# Designing a minibinder for 6-carboxy-5,6,7,8-tetrahydropterin synthase

The target is 6-carboxy-5,6,7,8-tetrahydropterin synthase from Calditrichota.

Target sequence: MKKVQVALSKVFSFSAAHRLHVPEKDQAFNQQIYDKCNNLNGHGHDYYLEISIKGPVNTKTGMIIPLTDFDQAVEKVIAPLDHRHLDHEIDYFKNHRSTGEEIVKYLWQELEKYLGKKLFRLKLWETNNNYFELERID

Starting binder: GIDAVEYFLDLDDEVLRVRAERDLRTGLFRVIFALERARRAEGDSDYVAVRSSSDAWKEVIKDLPEAEAYRIAREAIERAAAQ

Folding the sequences together gives this model.
Amino acid sequence: MKKVQVALSKVFSFSAAHRLHVPEKDQAFNQQIYDKCNNLNGHGHDYYLEISIKGPVNTKTGMIIPLTDFDQAVEKVIAPLDHRHLDHEIDYFKNHRSTGEEIVKYLWQELEKYLGKKLFRLKLWETNNNYFELERID
Amino acid sequence: GIDAVEYFLDLDDEVLRVRAERDLRTGLFRVIFALERARRAEGDSDYVAVRSSSDAWKEVIKDLPEAEAYRIAREAIERAAAQ
Repeated sequence: MKKVQVALSKVFSFSAAHRLHVPEKDQAFNQQIYDKCNNLNGHGHDYYLEISIKGPVNTKTGMIIPLTDFDQAVEKVIAPLDHRHLDHEIDYFKNHRSTGEEIVKYLWQELEKYLGKKLFRLKLWETNNNYFELERID
Repeated sequence: GIDAVEYFLDLDDEVLRVRAERDLRTGLFRVIFALERARRAEGDSDYVAVRSSSDAWKEVIKDLPEAEAYRIAREAIERAAAQ
């Protein structure tokens, strides 16, 4: 008999600033302009984050975990980022560039501390159409 | 509340995915049907970076009330699982 699996997702948002990273091919092109932006405020984004959890659904609640537990876990991870400069205020970004790929990896590591193996997928949008997506593989 | 529900059904080398999700711009829902090759780990990580499927297939039903989107998605996956 074929088995159906279920994931539930909720979208959150936060705002953060990060350093501008000069593409390697443009390194000499506008480096001085990038350095000035980075020294003052960096580059700000409004991020949308879809967080998906996967697992057995409680038939009484319709949830994989209690919604309040889910929201609390996410808040603990996102709140330290909101309205902050990632490269200045978050230790992870001292050793990692604050690119979208690295931001979503950071979020995975932190969210997994609370959600465990139920953490199934993260999808991170900047305010443009670019997104970065990680999905658990069994 | 929840912004999406996604069902997965393994079909040998493929996975049928049926997803009901909120369009955050309108508040209405859509149902997305996708048939994809089963993903496999290629490194030590518990996850992979996902690129959008470029295969020919995805069927989308847009602008649905929330309850209807969830019903369509659940019924579709239940029908597929019964085969």

Every structure and binding effect described here is predicted by computation, not measured.

## 1. Ile2Asn + Ala4Leu + Val5Met + Asp46Glu

The binder's Ile2 and Val5 touch target Met63, Leu67 and Leu8, Ala4 pairs backbones with Ser9, and Asp46 forms salt bridges with Lys117 and Arg136. Do these substitutions undermine the starting design?

Yes, predicted binding falls sharply. The candidate cannot be placed reliably on the target, and no single substitution can be blamed.

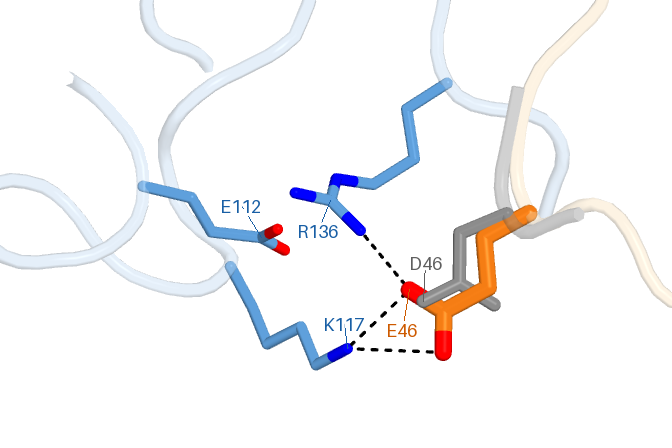
Asp46Glu near target Glu112, Lys117 and Arg136, with the old side chain gray, the new orange and the target blue. In every panel, a dashed line is a polar contact in that particular model; the description keeps to bonds found in a majority of the models.

## 2. Phe8Leu

Binder Phe8 pairs backbones with target Gln5 and rests against Gln5, Ala7, Lys54 and Phe120. Should leucine here go into affinity maturation?

Yes, it is predicted to boost binding, and this becomes the best design so far. Leucine keeps only the Gln5 and Phe120 contacts. A smaller hydrophobic group may fit more comfortably, though the contacts alone do not explain the gain.

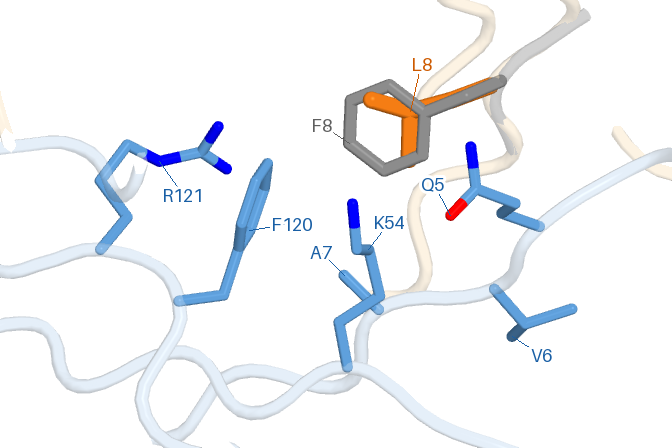
Phe8Leu with target Gln5, Ala7, Lys54 and Phe120.

## 3. Ile2Leu

Binder Ile2 now leans on target Met63. True or false: leucine would cost some binding?

False, predicted binding is retained. Leucine touches target Met63 and Leu8, and probably serves equally as a nonpolar cover. Without a gain, Ile2 stays.

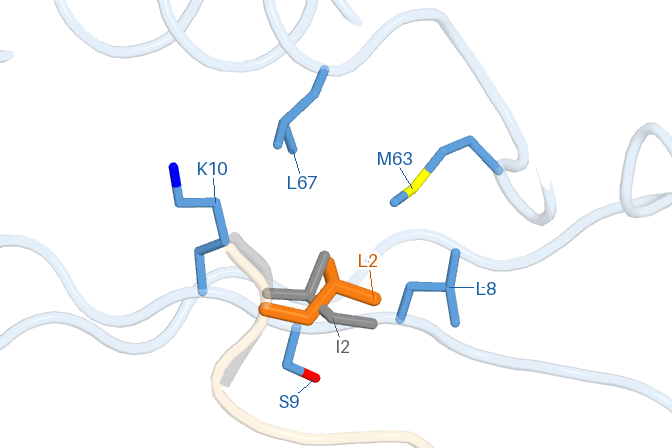
Ile2Leu beside target Leu8, Met63 and Leu67.

## 4. Asp3Glu + Ala4Glu + Arg19Asn + Val50Ile

The binder's Asp3 and Ala4 pair with target Ser9, Arg19 forms a salt bridge with Glu50, and Val50 pairs with Glu133. How do these substitutions affect affinity?

Predicted affinity drops steeply, and the set is discarded. No dependable binding mode emerges. Removing the charge that complements target Glu50 may contribute.

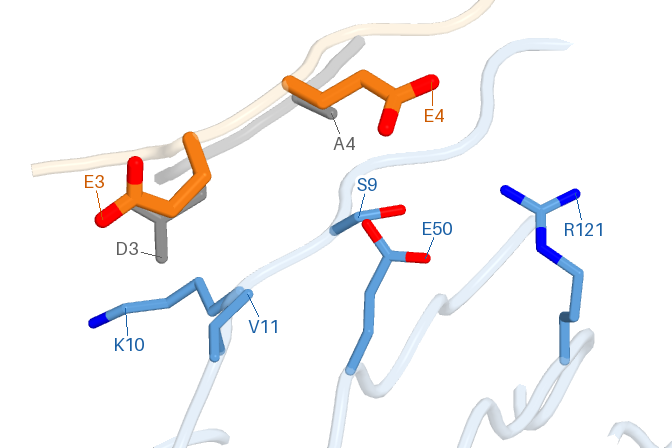
Asp3Glu and Ala4Glu near target Ser9, Lys10 and Val11.

## 5. Ala4Leu + Glu6Asp + Leu9Ala + Leu11Ile

On the binder's first strand, Ala4 pairs with target Ser9, Glu6 forms a salt bridge with Arg121, and both leucines touch Lys2. Is binding diminished in this candidate?

Yes, greatly, by prediction, so it is dropped. Its placement is uncertain, but shorter side chains at 6 and 9 might fail to reach their partners.

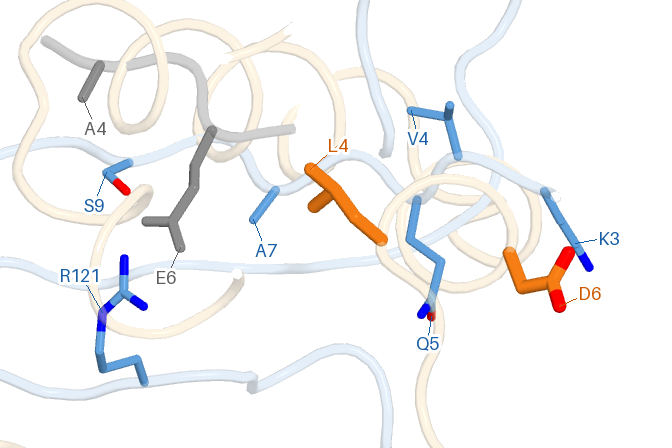
Glu6Asp and Ala4Leu, laid onto the earlier pose, near target Ala7, Ser9 and Arg121.

## 6. Ala81Asp

Ala81, on the binder's helix, only grazes target Met1, Lys2 and Val4. Is aspartate a gain or a loss?

Neither, in the prediction, so Ala81 remains. Aspartate settles against target Val4, and this peripheral site seems to tolerate a charge.

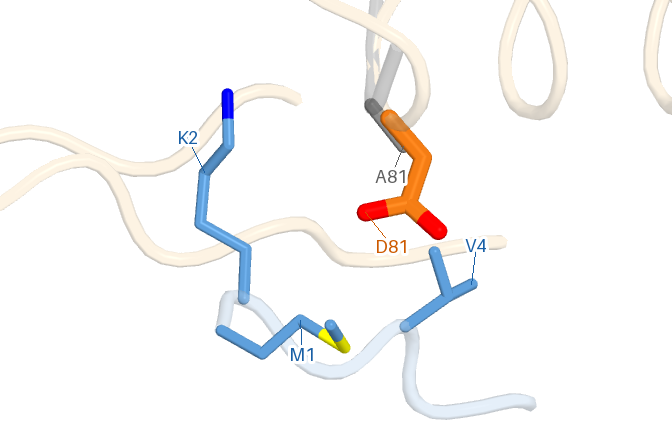
Ala81Asp near target Met1, Lys2 and Val4.

## 7. Asp46Trp

Binder Asp46 pairs with target Ile137 and forms salt bridges with Lys117 and Arg136, but lies near the like-charged Glu112. Does tryptophan undermine the best design so far?

Yes, predicted binding weakens, and it is rejected. The ring meets target Lys105 and Leu134, but the salt bridges vanish and binder Tyr47 leaves target Trp108 and Leu134. The new packing apparently cannot repay those losses.

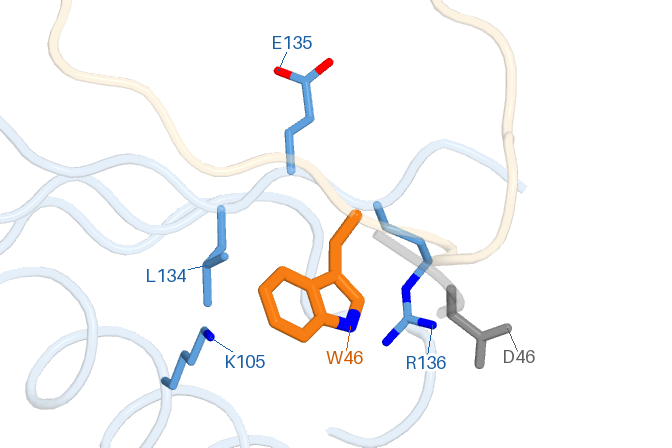
Asp46Trp, with the old binder laid onto the new pose, near target Lys105, Leu134 and Arg136.

## 8. Val50Ile

Binder Val50 contacts target Glu133 through both backbone and side chain. Should isoleucine go into affinity maturation?

It is optional: predicted binding is unaffected, and valine stays. Both contacts persist, and binder Ser52 engages target Asn130 and Tyr131. This substitution alone is therefore unlikely to explain candidate 4.

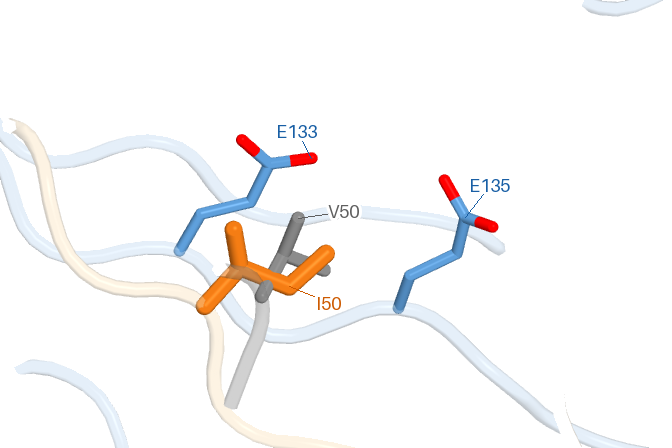
Val50Ile beside target Glu133 and Glu135.

## 9. Ala4Glu + Leu8Arg + Ala41Val + Asp46Ser

The binder's Ala4 pairs with target Ser9, Leu8 touches Gln5 and Phe120, Ala41 touches Ile137, and Asp46 attracts Lys117 and Arg136. True or false: these substitutions would cost binding?

True, the predicted loss is large, and none is kept. No credible pose is found. Putting a charge against target Phe120 while removing salt bridges could be responsible.

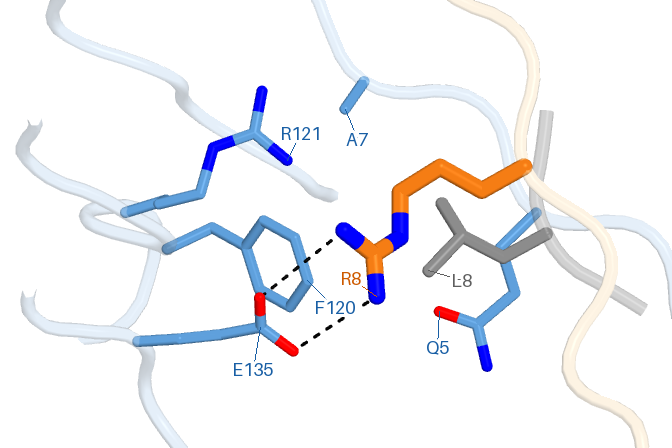
Leu8Arg near target Gln5, Phe120 and Arg121.

## 10. Ala49Ser

Binder Ala49 only brushes target Glu133 and Leu134. What does serine do to affinity?

It has no discernible predicted effect, and Ala49 stays. Serine remains just as distant, so its hydroxyl presumably finds little to do.

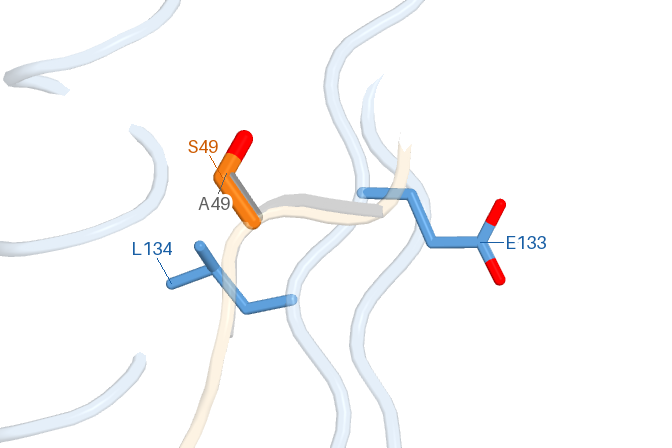
Ala49Ser near target Glu133 and Leu134.

## 11. Glu6Trp + Leu8Tyr + Arg17Phe + Ala81Leu

The binder's Glu6 and Arg17 form salt bridges with target Arg121 and Glu135, Leu8 touches Gln5 and Phe120, and Ala81 skims the target's N-terminus. Is binding diminished?

Yes, predicted binding is far weaker, and the candidate is set aside. Trp6 lies against target Ala7 and Arg121, Tyr8 keeps leucine's partners, and Leu81 reaches Lys2 and Val4, while Phe17 has no lasting contact. The extra packing probably cannot replace the lost charge pairs.

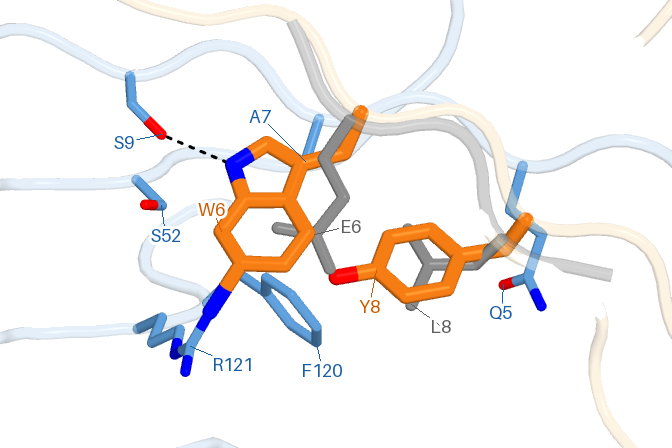
Glu6Trp and Leu8Tyr with target Gln5, Ala7, Phe120 and Arg121.

## 12. Val48Ala

Binder Val48 pairs backbones with target Glu135 and presses against Ile137. Is alanine a gain or a loss?

It is a large predicted loss, so valine stays. Alanine keeps the backbone bond but misses Ile137. Binder Arg39 also loses its salt bridge to target Glu135, and binder Val50 its backbone bond to Glu133. Valine's branched, strand-favoring side chain seems to steady this whole edge.

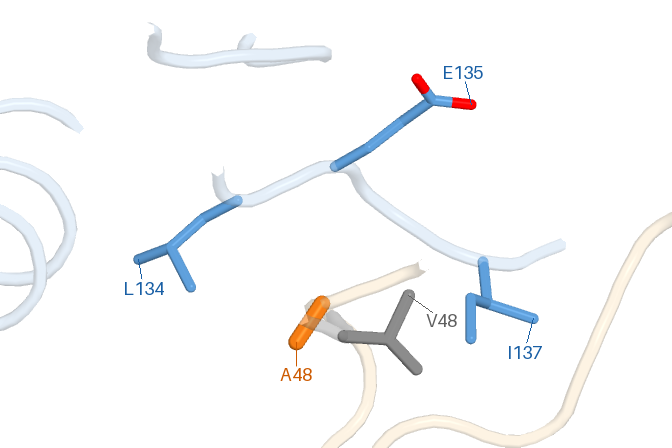
Val48Ala with target Leu134, Glu135 and Ile137.

## 13. Asp10Gln + Arg39Lys + Ala41Leu + Ser52Trp

The binder's Arg39 forms a salt bridge with target Glu135 and Ala41 touches Ile137, while Asp10 and Ser52 make only glancing contact. Do these substitutions undermine the best design so far?

Yes, severely, in the prediction, and they are dropped. Lys39 and Leu41 disengage, Gln10 stays marginal, and Trp52 takes up target Glu135. Backbone bonds to target Glu133 and Ile137 disappear, suggesting that the strand pairing is disrupted.

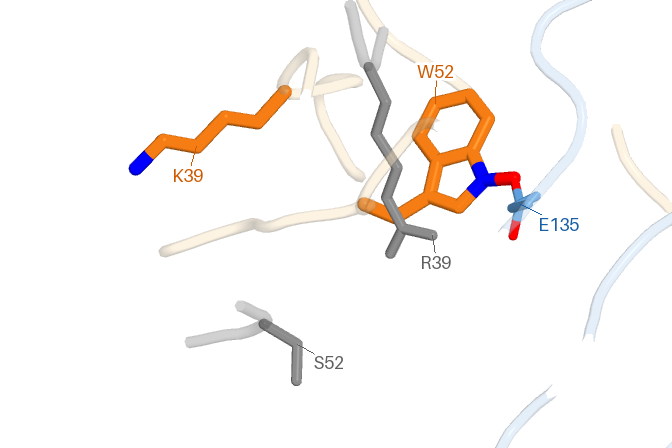
Arg39Lys and Ser52Trp, with the old binder laid onto the new pose, near target Glu135.

## 14. Ile2Gln

Binder Ile2 covers target Met63. Should glutamine go into affinity maturation?

No, it is predicted to weaken binding. Glutamine leaves Met63 and hardly reaches target Leu8 and Ser9. Since leucine is tolerated, the site appears to prefer a nonpolar side chain.

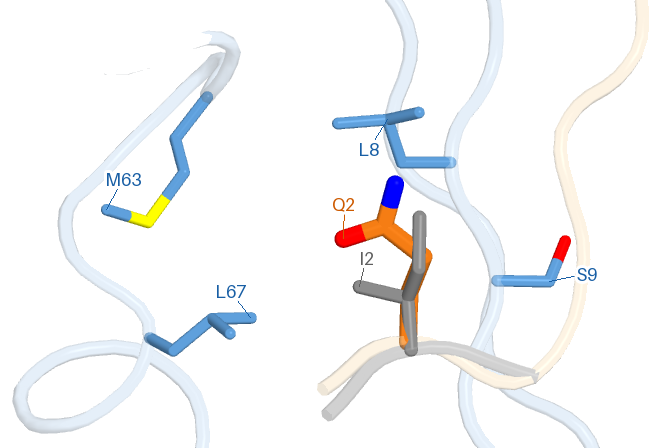
Ile2Gln near target Leu8, Ser9 and Met63.

## 15. Ala4Gly + Tyr7Phe + Leu8Val + Ala41Met

The binder's Ala4 pairs with target Ser9, Tyr7 touches Val4 and Val6, Leu8 touches Gln5 and Phe120, and Ala41 touches Ile137. True or false: these substitutions would cost binding?

True, predicted binding falls far, and the set is rejected. Gly4, Phe7 and Met41 preserve their contacts, but Val8 keeps only its backbone bond, and binder Arg19 loses target Glu50. Valine may be too short, and glycine may loosen the strand.

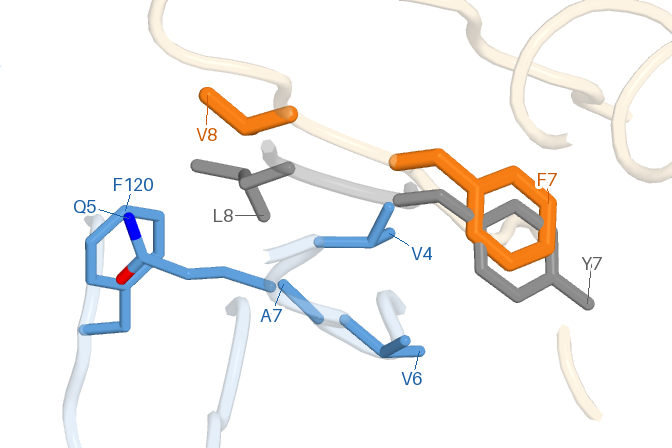
Leu8Val and Tyr7Phe with target Val4, Gln5, Val6 and Phe120.

## 16. Leu9Val

Binder Leu9 rests on target Lys2. How does valine affect affinity?

Predicted affinity is essentially unchanged, so Leu9 stays. Valine still touches Lys2, now joined by binder Ala81, so a smaller nonpolar group seems sufficient.

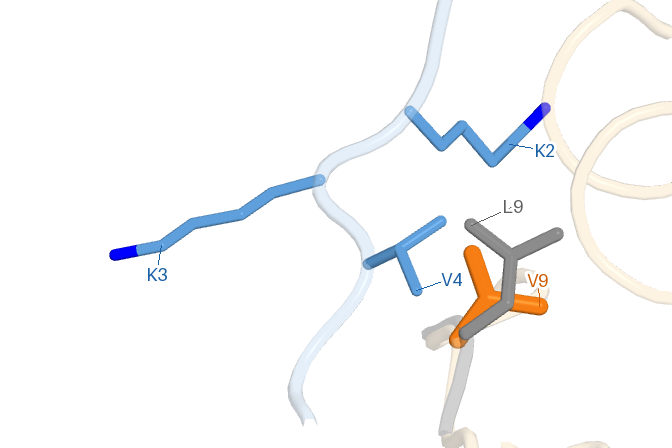
Leu9Val near target Lys2, Lys3 and Val4.

## 17. Ile32Met + Asp46Phe + Val50Gln + Ser53Pro

The binder's Asp46 attracts target Lys117 and Arg136, Val50 pairs with Glu133, and Ile32 and Ser53 have no stable partners. Is binding diminished in this candidate?

No, predicted binding is enhanced, making this the best design so far. Phe46 nestles against target Trp108, Leu134 and Arg136, Gln50 meets Phe132, and Pro53 meets Asn129, while Met32 stays clear. The strand pairing slips by one residue, so binder Ser45 and Tyr47 now bond to target Ile137 and Glu135.

This register may suit the hydrophobic surface better. No substitution earns individual credit, and candidate 7 shows that an aromatic ring at 46 does not guarantee a predicted gain.

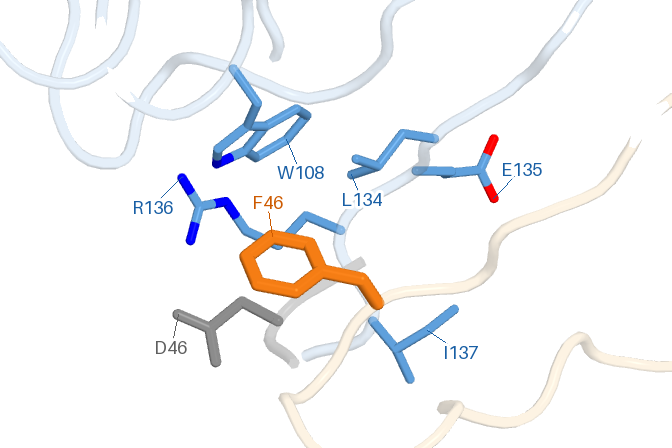
Asp46Phe, with the old binder laid onto the new pose, near target Trp108, Leu134 and Arg136.

## 18. Arg19Glu

Binder Arg19 forms a salt bridge with target Glu50 but sits near the positive Arg121 and Lys123. Is reversing its charge a gain or a loss?

It is a predicted loss, so arginine stays. Glu19 faces the like-charged Glu50, and binder Arg17 loses its salt bridge to target Glu135. Complementing Glu50 apparently matters more than avoiding the positive neighbors.

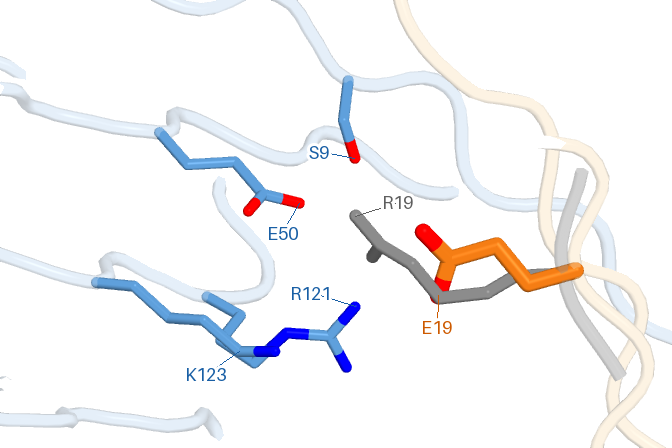
Arg19Glu among target Glu50, Arg121 and Lys123.

## What this target wants from a binder

Candidate 17 is the best overall, with a confidently predicted interface. It carries Phe8Leu + Ile32Met + Asp46Phe + Val50Gln + Ser53Pro.

Final binder: GIDAVEYLLDLDDEVLRVRAERDLRTGLFRVMFALERARRAEGDSFYVAQRSPSDAWKEVIKDLPEAEAYRIAREAIERAAAQ

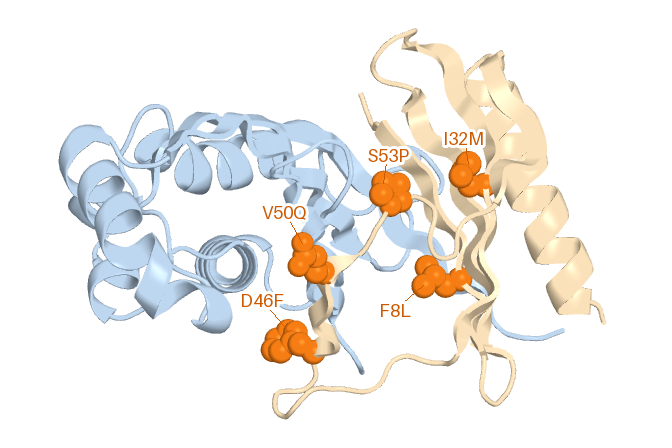
The final complex, with the target pale blue, the binder pale orange and the substituted side chains as orange spheres.

The predictions favor backbone pairing along two target strands, from Gln5 to Ser9 and from Tyr131 to Ile137. On the first, they favor a nonpolar binder residue at 2 against target Met63, and leucine at 8 against Phe120. On the second, they favor valine over alanine at binder position 48, tested before the register shift. They also favor Phe46 against target Trp108 and Leu134, though only in company with Met32, Gln50 and Pro53.

The favored charge pairs join binder Arg19 to target Glu50, Glu6 to Arg121, and Arg17 and Arg39 to Glu135. Only Arg19 is tested alone. Binder positions 9, 49 and 81 tolerate the modest changes tried.

The predictions argue against glutamine at binder position 2, glutamate at 19, tryptophan alone at 46 and alanine at 48. More broadly, they discourage adding bulk at the expense of strand pairing and salt bridges.